Scientist: The target is UPF0125 protein WM2015_1838, from Gammaproteobacteria: MVADSSYIAVEVVAGSAEAQQLVSLKLPAGATVAEAVALARLDERLPELGLDPECVGIFGKRCRPEQMLSDGDRVELYRPLRADPKVVRRELAELAKAQKAAEKKGPASDQGS

The starting design is a 63-residue minibinder: QPDWEPAQAVLAEFLIMVKNGDLKRDRLERLIKELERLKKEYGDEDAKEFADKLIKAVEAAMR

Co-folded model of the target and the binder:
């Protein structure tokens, strides 16, 4: 059998309103979410977030770490958070700042309503 | 799980895109589809409100 030498491109993202990281990886076809998470090392880059390699998803859908990746997947590594009004309020404040920054920075992206 | 963890991951990605000045329309559209699905799945009103505000922010960035 000819060994499969094809590669896939995936992303791994984690963060909070205060600190975020996205890592792009090239992995052999057949790679799993767990392998992408291990290679991204976001738990080391964002140690204060308490990221849990068992708490993962793809494109907003929670999945098992054993799930096989497809080319173009965006893997998410979650903080096991409960909804907390203080956290939500902080997240919304950062969102409002980011929205205003996007409106200023990218006029081609924001043409008004 | 009752938490809005996936919506927080979308927030993280959106913030990265804004910081980098890389507001690609196709990626922003995907984020909106993810958030609309999540909003339907959430039972918690605070999580729904968060998702809705995030949708509006992403939509504004697409214009």
């Amino acid at each position: 059998m000819v060994a499969d030498s094809s590669y896939i491109a995936v992303e791994v993202v984690a963060g909070s309103a205060e600190a975020q990281q996205l890592v792009s990886l090239k992995l052999p076809a057949g790679a799993t979410v767990a392998e992408a998470v291990a290679l991204a090392r976001l738990d080391e880059r964002l140690p204060e977030l308490g990221l849990d390699p068992e708490c993962v998803g793809i494109f907003g859908k929670r999945c098992r770490p054993e799930q096989m990746l497809s080319d173009g997947d965006r893997v998410e590594l979650y903080r096991p958070l409960r909804a907390d009004p203080k956290v939500v309020r902080r997240e919304l404040a950062e969102l409002a700042k980011a929205q205003k920054a996007a409106e200023k920075k990218g006029p081609a992206s924001d043409q008004g309503s | 799980q009752p938490d809005w963890e996936p919506a927080q991951a979308v927030l993280a990605e959106f913030l990265i895109m804004v910081k980098n000045g890389d507001l690609k329309r196709d990626r922003l559209e995907r984020l909106i589809k993810e958030l609309e699905r999540l909003k339907k799945e959430y039972g918690d009103e605070d999580a729904k409100e968060f998702a809705d505000k995030l949708i509006k922010a992403v939509e504004a960035a697409m214009r």

Where does it sit?

Colleague: Its three helices meet two regions of the target. One consists of strands and loops, including A17, Q20, F59, R74 and Y78. The other is helical, running from V88 to K105. The structures and binding changes here all come from computation, and none is measured.

Scientist: What does the first candidate, K19T with R63Q, do?

Colleague: The modelled interaction gets much weaker, and no reliable pose emerges. Binder K19 starts with a hydrogen bond to target Q20, which threonine may be too short to reach. Binder R63 bonds to target D110 through the backbone. Either replacement could be responsible.

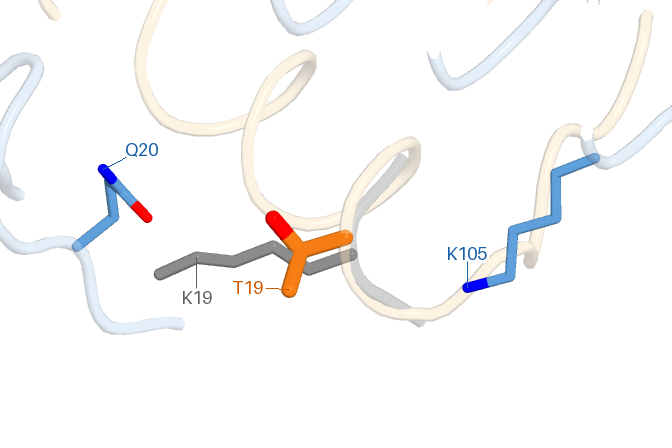
K19T, overlaid on the earlier pose near target Q20 and K105, with the old side chain gray, the new one orange and target residues blue. These views use one predicted model apiece and draw its polar contacts as dashes; the text counts only contacts that most of the models share.

Scientist: And Q8S with R27Q?

Colleague: That greatly weakens the modelled interaction and leaves the pose uncertain. Q8, in the binder's first helix, only brushes the target. R27, in the second, forms a salt bridge with target E11 that neutral glutamine cannot keep, a plausible cost.

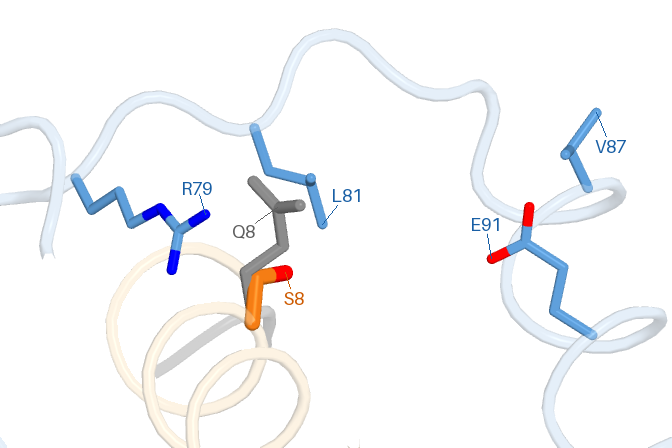
Q8S beside target R79, L81, V87 and E91.

Scientist: How about A9M and G21D?

Colleague: Again the modelled interaction is far weaker, with no dependable placement. Binder A9 lies against target E76 and Y78, where methionine may not fit. Binder G21 barely reaches target K105, but aspartate could strain a loop that relies on glycine's flexibility.

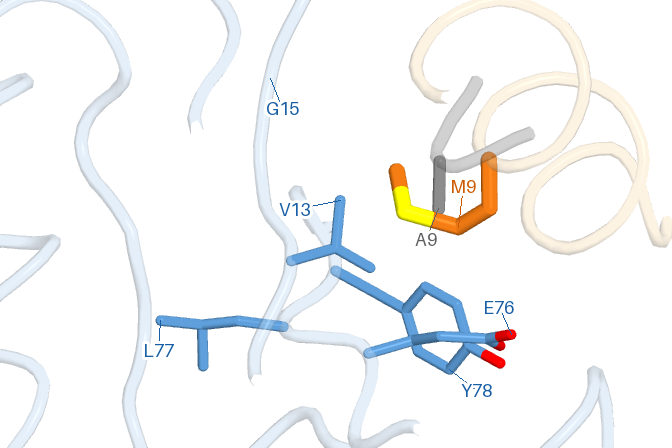
A9M with target V13, G15, E76 and Y78.

Scientist: What happens with L31Y and L38F?

Colleague: The modelled interaction gets weaker, and the pose becomes doubtful. These second-helix leucines only graze target R74 and G60, respectively, so contacts explain little. Aromatic rings might disturb the binder's own packing.

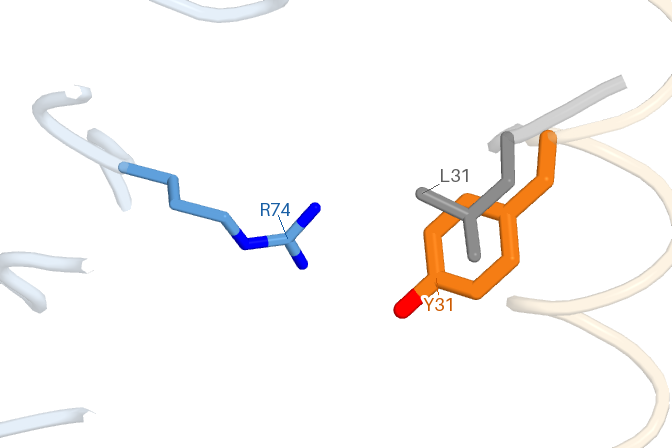
L31Y near target R74.

Scientist: Suppose A9M comes with E13A and R30K?

Colleague: The modelled interaction weakens sharply, without a trustworthy pose. Alanine cannot keep binder E13's salt bridge to target R74, and lysine lacks the flat end group of binder R30, which rests on target F59. Both A9M candidates fare badly, though neither isolates it.

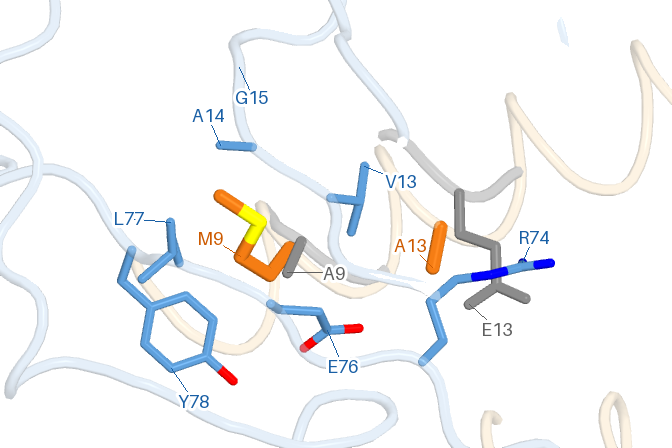
A9M and E13A among target V13, R74, E76 and Y78.

Scientist: What about P6L plus L31M?

Colleague: They make the modelled interaction much weaker, and the binder has no clear placement. Its P6 nestles against target G60 and Y78, while its L31 hardly meets the target. A compact, rigid ring may suit that spot better than leucine does.

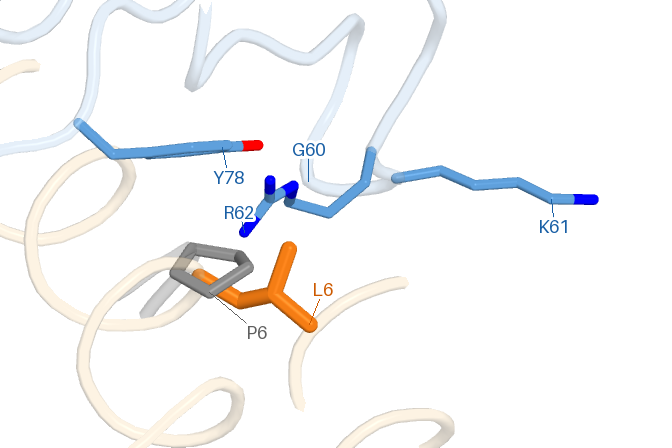
P6L beside target G60, K61, R62 and Y78.

Scientist: How do E34D and A60G compare with the working design?

Colleague: The modelled interaction is weaker. Binder E34 lies on target F59 and forms a salt bridge with R74. Aspartate keeps the packing but loses the bridge, presumably because it is one carbon shorter. Glycine at binder position 60 gives up a faint contact with target E103 and may loosen the third helix. Binder F50 also slips off target E91.

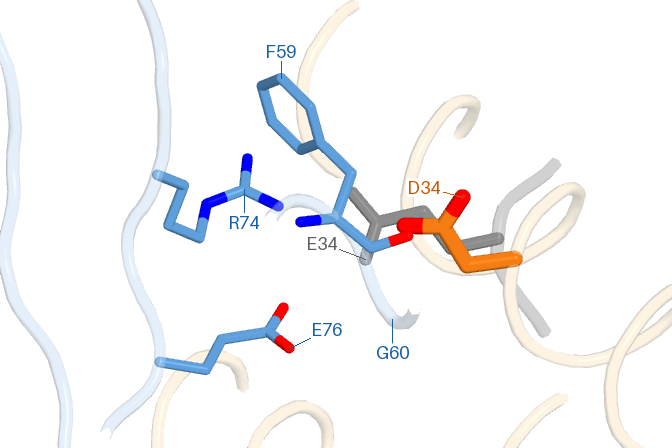
E34D with target F59, G60, R74 and E76.

Scientist: And L15A with E34Y?

Colleague: A much weaker modelled interaction results, with the pose unresolved. Alanine offers less surface than binder L15 lays on target A17 and Q20, and tyrosine lacks the charge to pair with target R74.

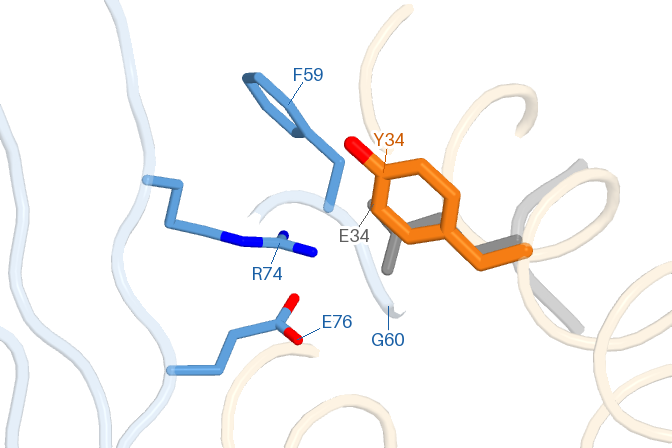
E34Y near target F59, R74 and E76.

Scientist: What do Q1S and Q8E do?

Colleague: The modelled interaction gets stronger, and both enter the working design. Binder position 1 has no steady contact before or after. Where Q8 only brushed the target, E8 forms a salt bridge with target R79 and packs against S16, L81 and E91. That bridge probably outweighs repulsion from E91, though Q8E is not isolated. Binder P2 also gains a backbone hydrogen bond to target R62, and binder L11 reaches target A17.

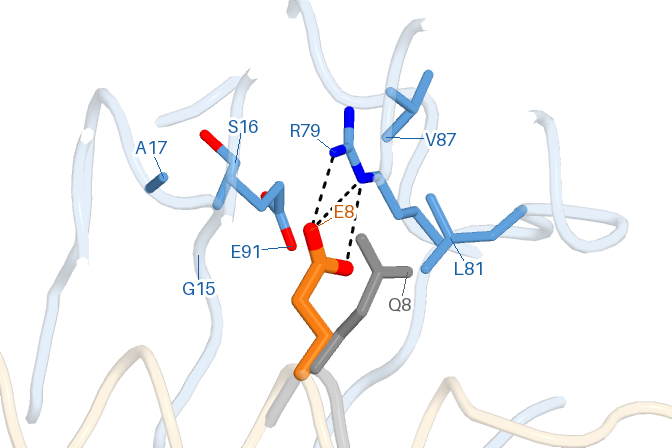
Q8E among target S16, R79, L81 and E91.

Scientist: From there, what about E5P and G21A?

Colleague: The modelled interaction becomes far weaker, and no convincing pose remains. Binder E5 pairs with target R62, lies on Y78 and hydrogen-bonds to the L81 backbone. Proline cannot supply those polar contacts and constrains the backbone. Binder G21 has no steady contact, so any cost there may concern loop shape.

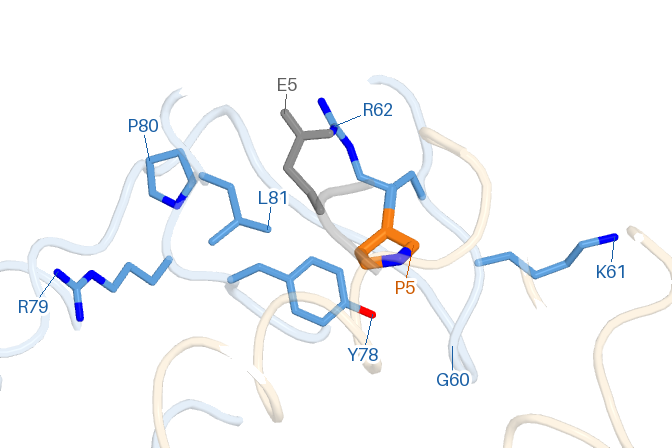
E5P beside target R62, Y78 and L81.

Scientist: How do L11I, F14K and E34K fare?

Colleague: They weaken the modelled interaction greatly, leaving no reliable pose. Binder L11 and F14 both cover target L95, a nonpolar surface unlikely to welcome lysine, while isoleucine changes the fit. E34K also replaces the partner of target R74 with a like charge.

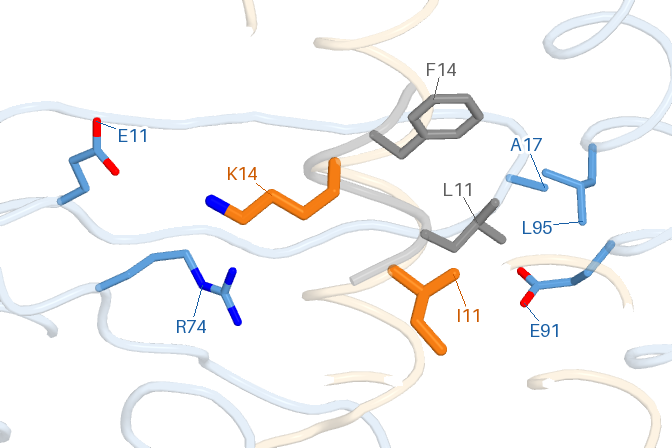
L11I and F14K overlaid on the earlier pose, with target A17, E91 and L95.

Scientist: And E5G, I16V and D46L?

Colleague: This time the modelled interaction strengthens, so all three carry forward. Binder D46 had no steady contact, whereas leucine packs on target P85 and V88, a likely source of the gain. Binder V16 keeps isoleucine's contacts with target Q20, Q21 and L22. Binder E13 also reaches target L22, and F50 reaches V88, although E8 leaves target L81 and A12 leaves Q20. G5 merely grazes target Y78, so E5's polar contacts are dispensable here, and their loss alone may not explain the proline candidate.

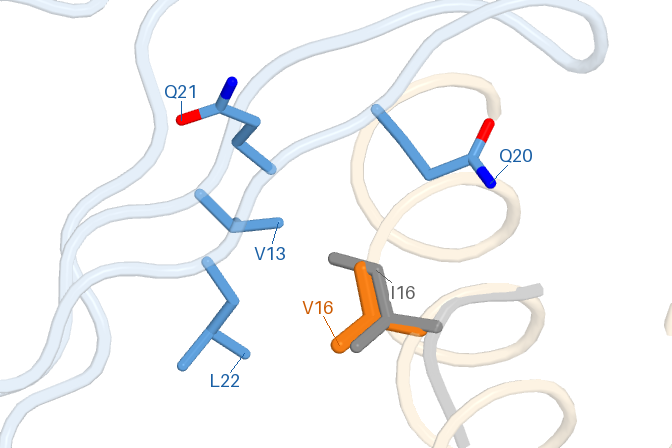
I16V with target V13, Q20, Q21 and L22.

Scientist: What comes of E34G with L46A?

Colleague: The modelled interaction gets weaker. Neither new residue holds a steady contact: position 34 loses target F59 and R74, and position 46 loses target P85 and V88. Both side chains probably contribute. New contacts from binder V18 and L23 to the target's helical region evidently don't compensate.

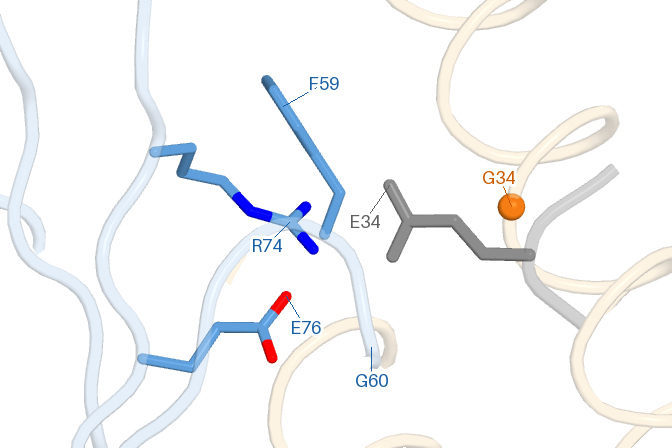
E34G near target F59, G60, R74 and E76.

Scientist: How about A12S and R37E?

Colleague: There the modelled interaction is much weaker and the placement uncertain. Binder A12 sits against target G15, where a hydroxyl may be awkward. Binder R37 packs on target K61 and hydrogen-bonds to the G60 backbone, and glutamate cannot donate that bond.

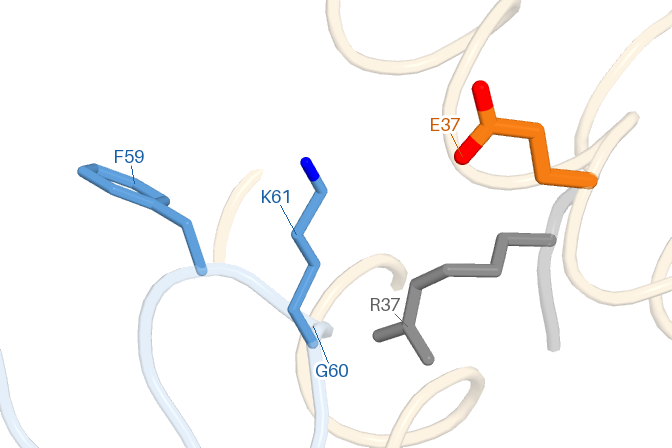
R37E beside target F59, G60 and K61.

Scientist: What about F50R with R63Q?

Colleague: They give a stronger modelled interaction and join the working design. F50, in the binder's third helix, packed on target V88 and L92. Arginine leaves L92 but keeps V88 and adds a salt bridge with target E91, which plausibly suits this partly nonpolar, partly acidic surface. Binder W4 trades target V87 and V88 for a hydrogen bond to E91, while V18 and L23 reach target A98 and A102.

Binder position 63 has no steady contact either way here. Its tolerance of glutamine casts suspicion on K19T in the first candidate, though the background differs.

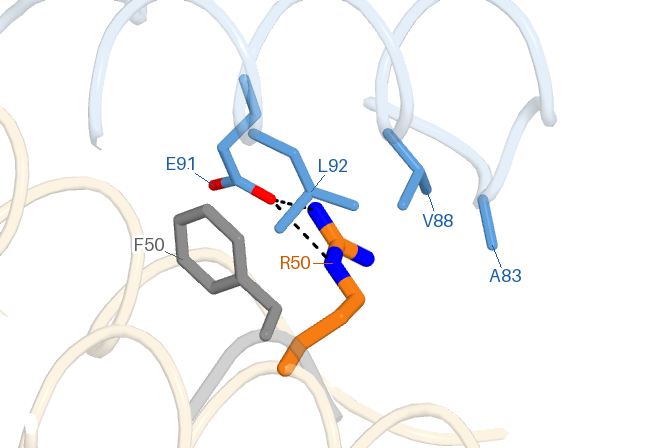
F50R among target A83, V88, E91 and L92.

Scientist: And E8K with A61M?

Colleague: The modelled interaction turns far weaker, with no credible pose. Lysine replaces binder E8's salt bridge with a positive charge that probably repels target R79. Binder A61 scarcely touches target A102, and methionine's part is unclear.

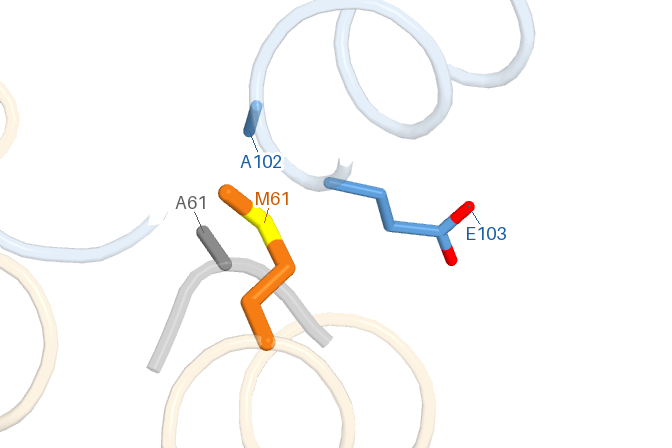
A61M overlaid on the earlier pose, near target A102 and E103.

Scientist: What do L11M, L15K and L23K do?

Colleague: They weaken the modelled interaction. Binder M11 touches target S16 and A17 but gives up E91 and L95. Binder K15 stays on target Q20 and hydrogen-bonds to the A17 backbone, while K23 loses target A102. Binder W4, F14 and V18 also lose contacts with the helical region, suggesting that one new hydrogen bond cannot repay a looser grip there.

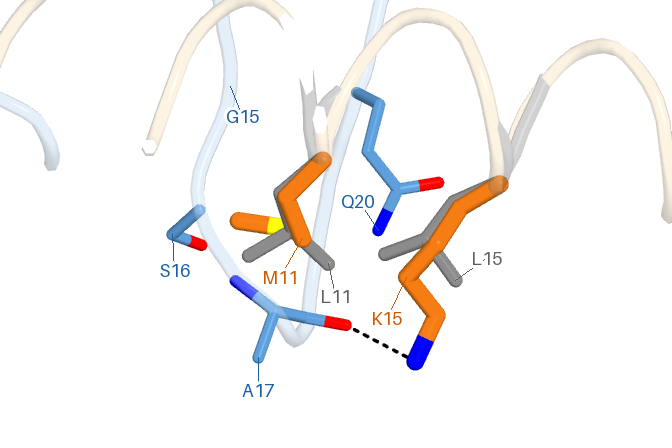
L15K and L11M with target S16, A17 and Q20, the old binder overlaid on the new pose.

Scientist: Which design is best overall?

Colleague: The one carrying Q1S, E5G, Q8E, I16V, D46L, F50R and R63Q. Its modelled interaction is much stronger than the starting design's, and its interface is confidently predicted.

Its sequence is: SPDWGPAEAVLAEFLVMVKNGDLKRDRLERLIKELERLKKEYGDELAKERADKLIKAVEAAMQ

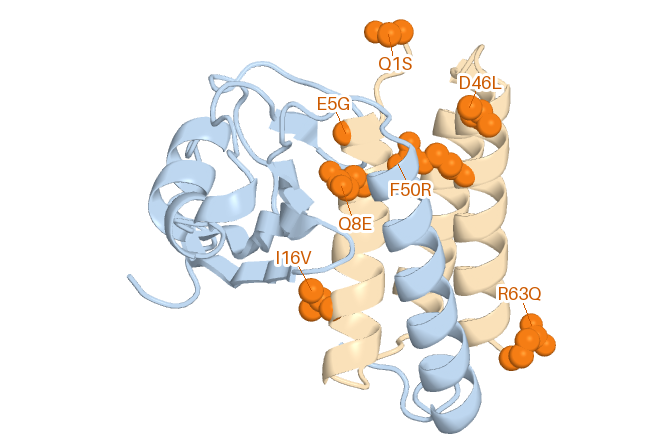
The whole final complex, with the target pale blue, the binder pale orange and side chains that differ from the start as orange spheres.

Scientist: So what does this target want from a binder?

Colleague: The predictions favor matched charges around nonpolar packing, though no replacement is assessed alone. Binder E8 pairs with target R79, binder E13 and E34 with R74, and binder R27 and R50 with target E11 and E91, respectively. Binder R30 rests on target F59, and R37 bonds to that loop's backbone.

They favor hydrophobic binder residues at 11, 14 and 54 over target L95, at 15 and 16 around Q20, and at 18 and 23 against A98 and A102. Leucine at 46 accompanies a gain, though its contacts are not evident in the final complex. Compact residues appear to suit binder positions 6, 9 and 12.

The changes to avoid, on these predictions, are reversing charge at 8, 34 or 37, shortening or neutralizing E34, adding bulk at 6 or 9, replacing the loop's G21, and putting lysine where hydrophobic side chains meet the target's helical region.